# Antibody Fv design against a quinolinate phosphoribosyl transferase domain

The target is a quinolinate phosphoribosyl transferase C-terminal domain-containing protein from Gammaproteobacteria.

Target sequence: MIIKTLLYNKINLEADNYAQFEQMYMAEPDIIQLDKWSLEDVKKALDLLQLKQKDILLSVAGGVNKDNVSDYAKLGIRLFITSAPYYAPPEDIKVVIEKI

Starting Fv, numbered sequentially along each chain (H: heavy, L: light; target residues take no prefix): VH: QVQLTESGPGLVAPSQSLSITCTVSGFSLSLLDIHWVRQPPGKGLEWLVVIEGDGDTDYNSALKSRLSISKDNSKSQVFLKMNSLQTDDTAMYYCARGNTMRYWGQGTTLTVSS VL: DIELTQSPATLSVTPGDSVSLSCRASQSVYFGLHWYQQKSHESPRLLIKYYFSLLSGIPSRFSGSGSGTDFTLSINSVETEDFGMYFCQQSEEDPWTFGGGTKLEIK

A model of the two together, with the target as the first chain:
């Protein structure tokens, strides 16, 4: 599927760190996946997108588990990418978990 | 302030070819995708084609034989060409920007009538 | 082609009512389902992308849910500015397709 492959490559970019994220957000991808990011850096990215009024969906991958998922959700992350079984976030926070 | 503005001839005869232009401002065509979508009077929306920032294109396969898309980044213009027009090509034609079509132009009406 | 079936075709309500609009896909679109509003004589307006993600500037009374083949747009306490057409659109597979729309009208 050529469209499907191109959309995944162009829609969802992966950033290993904040510096890569800063290079990516101006291209207005639909999703930027934050691979193994600290809570501090996730907050910085969310604050930058709000300041710049960018409608980019941030997802978190790598190192997400039942003990820390709510911390990311409290910052405003609603999309989690994992190969593990689904995690149960707090009921008052809506989240989406997508297996790749 | 992102703006997209469609322009075209308005009225054309069947079997003719035409070009509809999307003129953009507030962003670079070399970075962002432009889609074309049409809407017949009183009906729903039909996706036609995308041209990506890097120039790659993808067409609605049902219309691909009659459509072509191109752009001139330096003029901030995207061109939709349609061949072999028929009366059922009568519609409002929109251009839209982004992977999820976030920003839309106001549309331009194409009427195909003898 | 992936067919999107929206129901009901028309929803007649009074301001203040809460409503749900349905979009069903003929095959899975995973999370690639988006919702648009279109008012008379206007261009479509993207409300929700990837079935749940509300765009900035869209009131919080709008929300989206579902997955796979069954999706819902909910409006909690409809306001007079909300009347118009609502379309779902899938971006999972070429050609991208729209649903036939739901008209939300004043009772």
């Amino acid at each position: 599927m050529i469209i499907k492959t191109l959309l995944y490559n162009k829609i969802n970019l992966e950033a290993d760190n904040y510096a890569q994220f800063e290079q990516m957000y101006m291209a207005e991808p639909d999703i930027i996946q934050l691979d193994k990011w600290s809570l501090e850096d996730v907050k910085k990215a969310l604050d930058l997108l709000q300041l710049k009024q960018k409608d980019i969906l941030l997802s978190v991958a790598g190192g997400v588990n039942k003990d820390n998922v709510s911390d990311y959700a409290k910052l405003g992350i609603r999309l989690f990418i994992t190969s593990a079984p689904y995690y149960a976030p707090p009921e008052d926070i809506k989240v989406v978990i997508e297996k790749i | 302030q992102v703006q997209l503005t469609e322009s075209g001839p308005g009225l054309v005869a069947p079997s003719q070819s035409l070009s509809i232009t999307c003129t953009v401002s507030g962003f670079s065509l070399s970075l962002l995708d432009i889609h074309w979508v049409r809407q017949p009077p009183g009906k729903g929306l039909e996706w036609l084609v995308v041209i990506e920032g890097d120039g790659d294109t993808d067409y609605n396969s049902a219309l691909k034989s009659r459509l072509s898309i191109s752009k001139d980044n330096s003029k901030s213009q995207v061109f939709l060409k349609m061949n072999s027009l028929q009366t059922d090509d009568t519609a409002m034609y929109y251009c839209a920007r982004g992977n999820t079509m976030r920003y839309w132009g106001q549309g331009t009406t194409l009427t195909v009538s003898s | 082609d992936i067919e999107l079936t929206q129901s009901p075709a028309t929803l007649s309500v009074t301001p203040g009512d809460s409503v749900s609009l349905s979009c069903r896909a003929s095959q899975s679109v995973y999370f690639g389902l988006h919702w648009y509003q279109q008012k008379s004589h206007e261009s479509p307006r993207l409300l929700i992308k990837y079935y749940f993600s509300l765009l900035s500037g869209i009131p919080s009374r709008f929300s989206g849910s579902g997955s796979g083949t069954d999706f819902t747009l909910s409006i909690n306490s409809v306001e007079t500015e909300d009347f118009g057409m609502y379309f779902c659109q899938q971006s999972e597979e070429d050609p991208w397709t729209f649903g036939g729309g739901t008209k939300l009208e004043i009772k």

All structures and binding effects described here are computed, and none has been measured.

## Trial 1

The starting design, the first reference, receives H:G53P, L:F31I and L:E92M. H:G53 has no lasting contact, L:F31 rests against target I31, and L:E92 hydrogen-bonds to Y8.

The set is predicted to be tolerated, and the reference stands. In a shifted pose, L:I31 only grazes I31 and the other two residues make no lasting contact. The Y8 bond appears dispensable here.

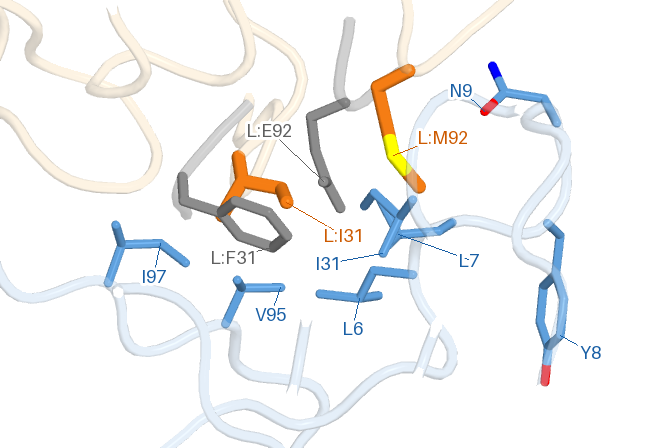
L:F31I and L:E92M near target Y8 and I31, with old side chains gray, new ones orange and target residues blue. These views use one predicted model apiece and draw its polar contacts as dashes; a bond that most other predictions lack is treated as absent in the text.

## Trial 2

H:E52L replaces a CDR-H2 glutamate that forms a salt bridge with target K10. L:S56D replaces a CDR-L2 serine that hydrogen-bonds to D55 through both backbone and side chain.

Predicted binding is reduced, and no reliable pose emerges. Leucine cannot pair with lysine, and the new aspartate may repel D55, so either could be responsible.

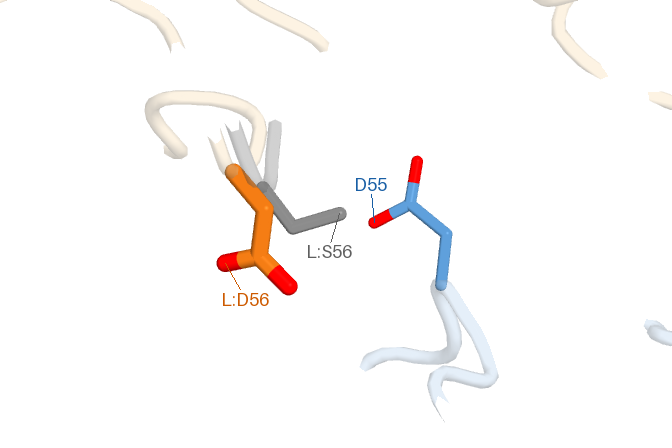
L:S56D beside target D55.

## Trial 3

H:N99D and H:R102Y alter CDR-H3. H:N99 bonds to the K10 backbone and lies against I11 and D30, while H:R102 forms a salt bridge with D55.

The pair is predicted to be damaging, and its placement is uncertain. Both substitutions make the loop more negative opposite acidic target residues, a plausible source of the loss.

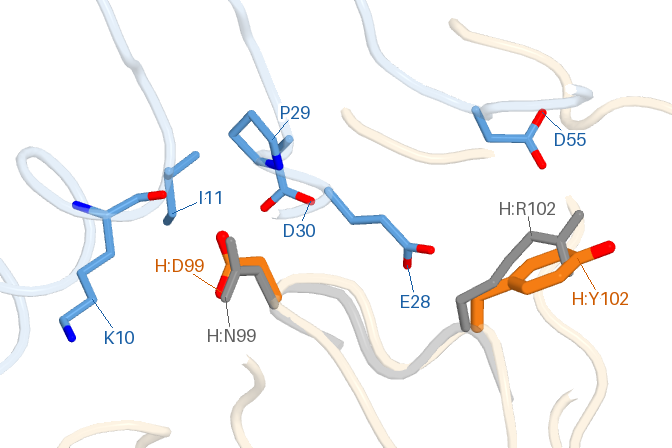
H:N99D and H:R102Y laid onto the earlier pose, near target K10, I11, D30 and D55.

## Trial 4

H:E52Q neutralizes the partner of target K10, and L:E92L replaces the CDR-L3 residue bonded to Y8.

Predicted binding is reduced, with no dependable pose. Since L:E92M was tolerated, suspicion falls on the lost charge at H:52, shared with trial 2, although neither trial isolates it.

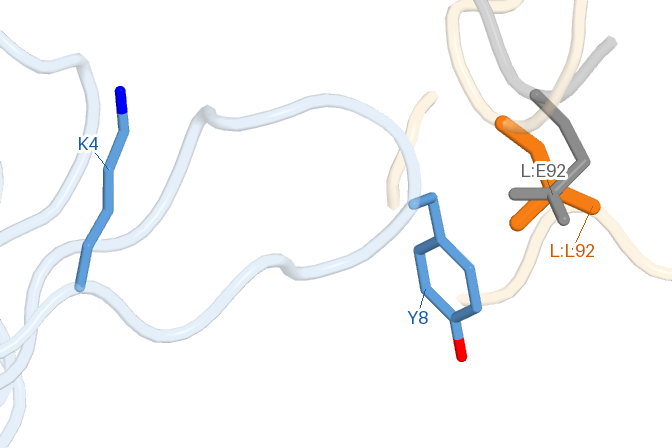
L:E92L near target K4 and Y8.

## Trial 5

L:K49R lengthens a framework residue that bonds to the D55 backbone. L:Y51L replaces a CDR-L2 tyrosine with no lasting contact.

Predicted binding is essentially unchanged, so neither is kept. L:R49 forms a salt bridge with D55 and meets L57, while L:L51 remains unengaged. As the pose shifts, H:R97 trades its E28 salt bridge for backbone bonds, and contacts with I11 and I31 disappear. Gains and losses may cancel.

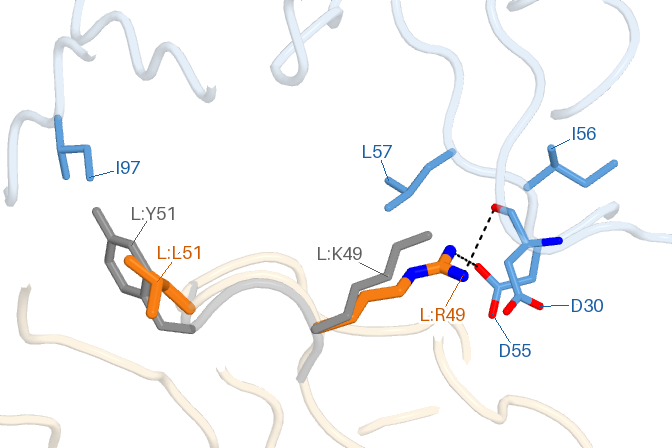
L:K49R and L:Y51L near target D30, D55 and L57, with the old binder laid onto the new pose.

## Trial 6

L:G32Y and L:S53Y introduce two tyrosines. L:G32, in CDR-L1, has no lasting contact, and L:S53, in CDR-L2, touches target L57.

The pair is predicted to be advantageous and becomes the reference. L:Y53 covers both D55 and L57, whereas L:Y32 only brushes N9 and K10. The pose adjusts, bringing L:L55 against D55 and loosening H:E52 from K10. The ring at L:53 probably buries surface that serine cannot reach.

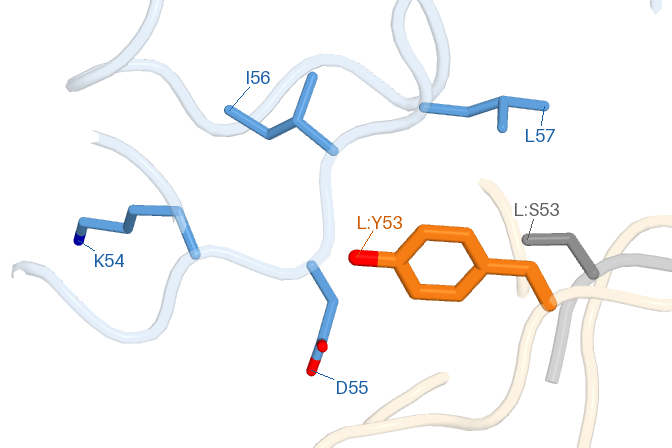
L:S53Y beside target K54, D55, I56 and L57.

## Trial 7

L:Y32A removes the ring that brushes target N9 and K10.

This is predicted to be tolerated, and the reference retains its tyrosine. Alanine makes no lasting contact, and L:F52 loses touch with V96. The ring seems to contribute little here, which points to L:S53Y as the main source of the previous gain.

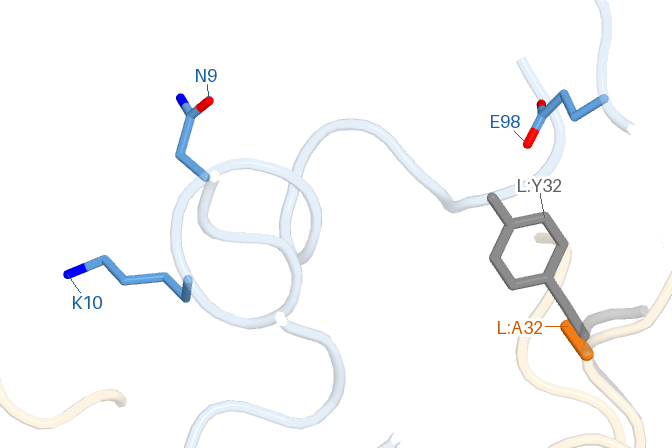
L:Y32A near target N9, K10 and E98.

## Trial 8

L:F31S replaces a CDR-L1 phenylalanine lying against target I31 and L79. L:E93N replaces a CDR-L3 glutamate without a stable partner.

Predicted binding is greatly reduced, and the complex cannot be placed reliably. Lost hydrophobic cover over these strand residues is the likelier cause, consistent with the earlier tolerance of isoleucine, but L:E93N may contribute.

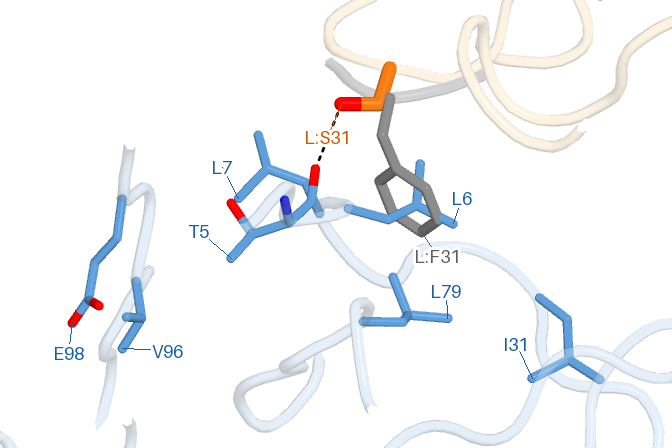
L:F31S near target I31, L79, V96 and E98.

## Trial 9

H:D58G, H:R102L and L:Y53P replace three contacting residues. H:D58 bonds to and rests on target Y8, H:R102 pairs with D55, and L:Y53 covers D55 and L57.

The combination is predicted to be damaging and yields no trustworthy pose. It removes a hydrogen-bonding group, a positive charge and an aromatic surface together, and proline may also distort CDR-L2. The effects cannot be separated.

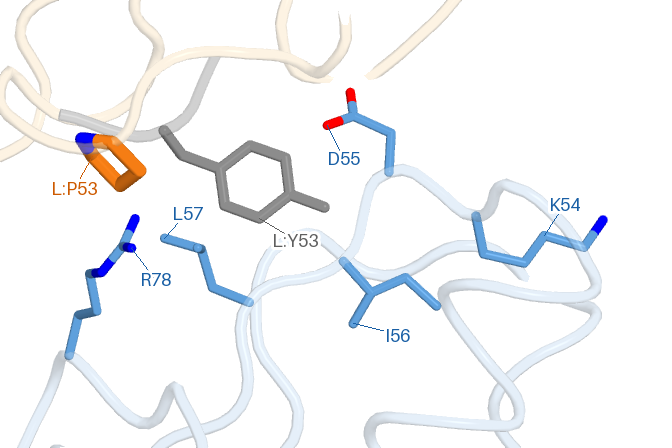
L:Y53P beside target D55, I56, L57 and R78.

## Trial 10

L:Y51H, L:L55S and L:S56R all lie in CDR-L2. In the reference, L:Y51 touches target V96, L:L55 rests on D55, and L:S56 hydrogen-bonds to D55.

Predicted binding is reduced. L:H51 bonds to K4, L:S55 bonds to D55, and L:R56 extends along Q53, K54 and D55. However, the shifted pose loses the H:R97 salt bridge with E28, along with packing of L:F31 on I31 and L:Y50 on D30. The new polar contacts apparently fail to compensate.

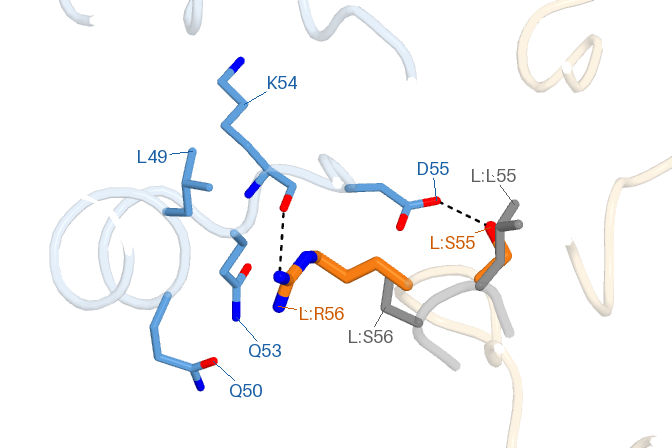
L:S56R and L:L55S near target Q53, K54 and D55.

## Trial 11

H:R102K and L:S56Y change two partners of target D55, the first held by a salt bridge and the second by hydrogen bonds.

Predicted binding is improved, and this design becomes the reference. H:K102 pairs with both E28 and D55. L:Y56 keeps the backbone bond to D55 while its side chain lies against Q53 and bonds to it. The adjusted pose adds bonds from H:Y103 to E28, L:K49 to the D30 backbone and L:Y53 to D55. Either substitution could drive this fuller engagement of the acidic loops.

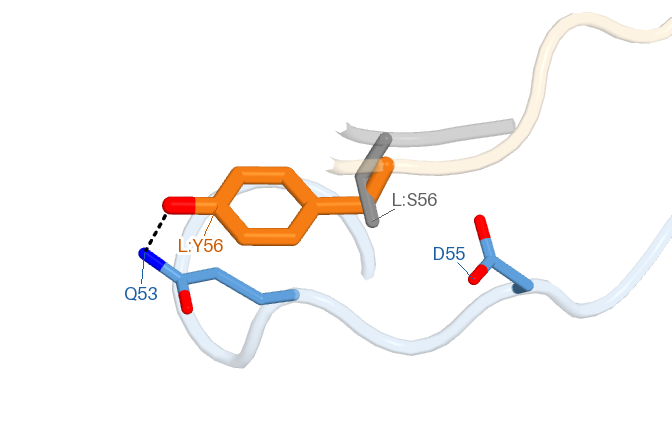
L:S56Y beside target Q53 and D55.

## Trial 12

H:E52D, H:N99Q and L:Y56Q are tested together. H:E52 now has no lasting contact, H:N99 touches target D30, and L:Y56 engages Q53 and D55.

The set is predicted to be tolerated but is not adopted. H:D52 keeps its charge and skims T5, L6 and L7, while H:Q99 still meets D30. L:Q56 retains the D55 backbone bond and adds bonds to the L49 and K54 backbones, and Y8 gains neighbors as the pose moves. A long, neutral polar residue seems able to stand in for L:Y56.

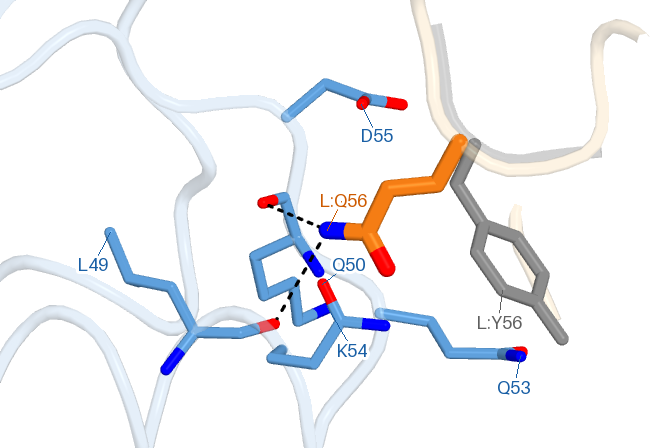
L:Y56Q near target L49, Q50, Q53, K54 and D55.

## Trial 13

L:S91T adds a methyl group to a CDR-L3 residue that has no stable target contact.

The substitution is predicted to be advantageous and enters the reference. Threonine makes no stable contact either, and H:N99 stops packing against D30 as the pose shifts. The contacts do not explain the gain, though an effect on loop shape is possible.

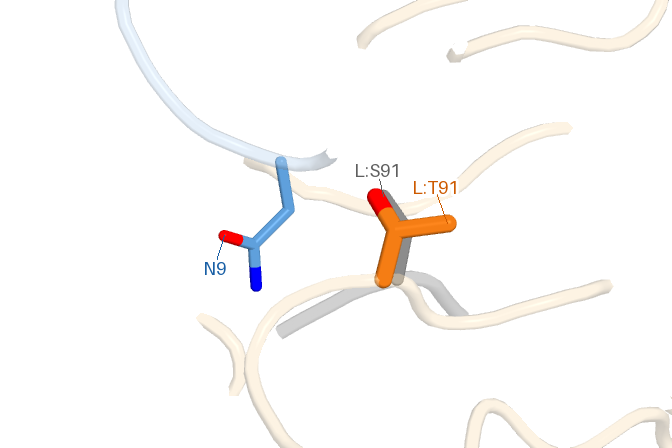
L:S91T near target N9.

## Trial 14

H:L32H changes a CDR-H1 residue that grazes target A27. H:N99P and H:T100S change CDR-H3 residues whose backbones bond to D30; the threonine side chain also bonds to D30 and rests against it.

Predicted binding is improved, and all three are carried forward. H:H32 bonds to the A27 backbone, H:P99 fits against I11 and D30, and H:S100 preserves both D30 bonds. In the shifted pose, L:Y53 also bonds to the I56 backbone. Proline may stiffen the loop while histidine adds a polar anchor, but their shares are unknown.

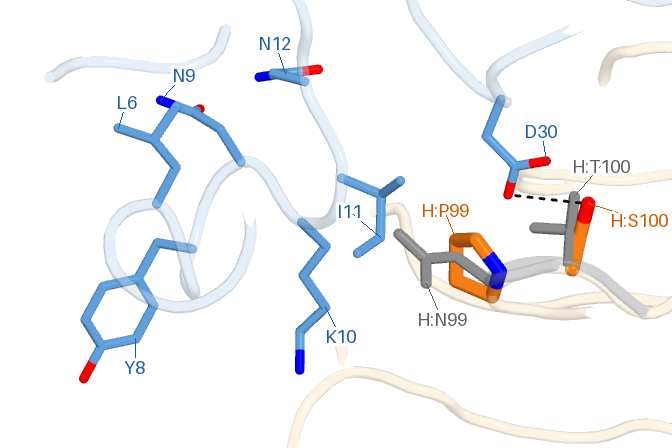
H:N99P and H:T100S near target K10, I11 and D30.

## Trial 15

L:Y32N and L:Y53Q exchange rings for amides. L:Y32 rests on target K10, and L:Y53 spans D55, I56 and L57, with hydrogen bonds to the first two.

The pair is predicted to be highly damaging. L:N32 disengages, and L:Q53 keeps only the I56 backbone bond and L57 contact. The pose moves, and L:K49 loses its D30 backbone bond. Given the earlier tolerance of L:Y32A, losing the ring at L:53 is the more probable cause.

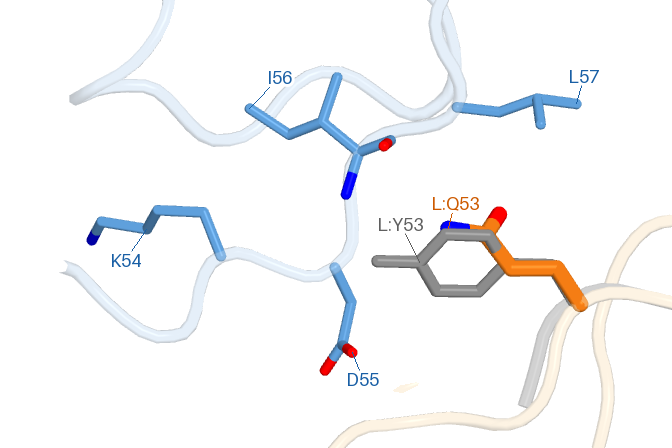
L:Y53Q beside target D55, I56 and L57.

## Trial 16

H:Y103K, L:F52W and L:Y56E replace three aromatics. H:Y103 bonds to target E28, L:F52 contacts L57, R78 and V96, and L:Y56 lies along Q50, Q53, K54 and D55.

Predicted binding is sharply reduced, so the reference stands. H:K103 finds no partner, L:W52 misses V96, and L:E56 keeps only Q53 and the D55 backbone bond. The pose shift also breaks the H:K102 salt bridge with E28. An acid near D55 may be unfavorable, as in trial 2, but all three positions lose contacts.

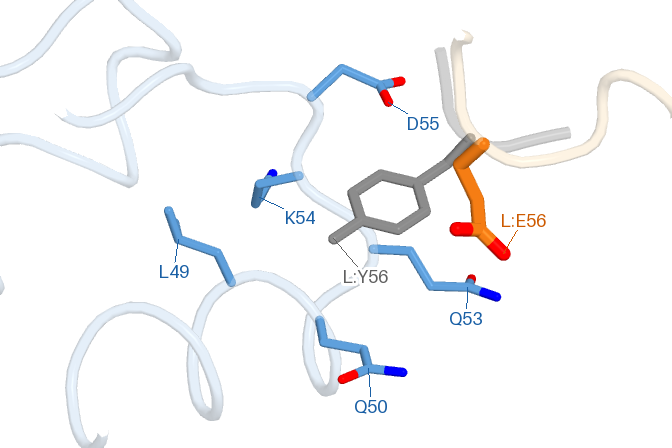
L:Y56E near target Q50, Q53, K54 and D55.

## The final design and what the target favors

The best design comes from trial 14 and carries H:L32H, H:N99P, H:T100S, H:R102K, L:G32Y, L:S53Y, L:S56Y and L:S91T. Its predicted binding is greatly improved over the start, and its interface is modelled with confidence.

Final sequence: VH: QVQLTESGPGLVAPSQSLSITCTVSGFSLSLHDIHWVRQPPGKGLEWLVVIEGDGDTDYNSALKSRLSISKDNSKSQVFLKMNSLQTDDTAMYYCARGPSMKYWGQGTTLTVSS VL: DIELTQSPATLSVTPGDSVSLSCRASQSVYFYLHWYQQKSHESPRLLIKYYFYLLYGIPSRFSGSGSGTDFTLSINSVETEDFGMYFCQQTEEDPWTFGGGTKLEIK

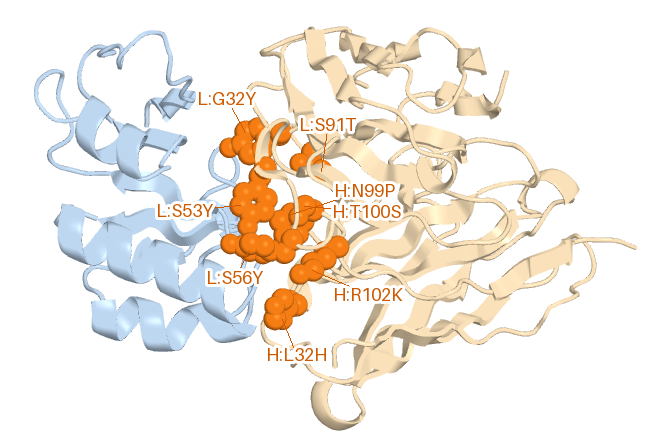
The final complex, with the target pale blue, the binder pale orange and side chains that differ from the start as orange spheres.

The predictions favor positive charges and hydrogen-bond donors facing target E28, D30 and D55. H:K102 and L:K49 supply the charges, while H:S100, H:Y103, L:Y50 and L:Y53 supply hydrogen bonds. Nearby, H:H32 anchors the A27 backbone and H:P99 fits against I11.

They also favor large hydrophobic or aromatic side chains over target I31, L57, L79 and V96, provided by L:F31, L:Y50, L:Y51, L:F52 and L:Y53. Tyrosine suits L:53, where it can both pack and bond. L:56 accommodates a neutral tyrosine or glutamine along the Q53 loop, and threonine is preferred to serine at L:91 for reasons that remain unclear.

The predictions argue against acids at H:99, charged residues at L:56, neutral residues at H:102, serine at L:31 and loss of the ring at L:53. Neutralizing H:E52 also looks unfavorable while it pairs with K10. These cautions all come from combined substitutions, so each remains an inference.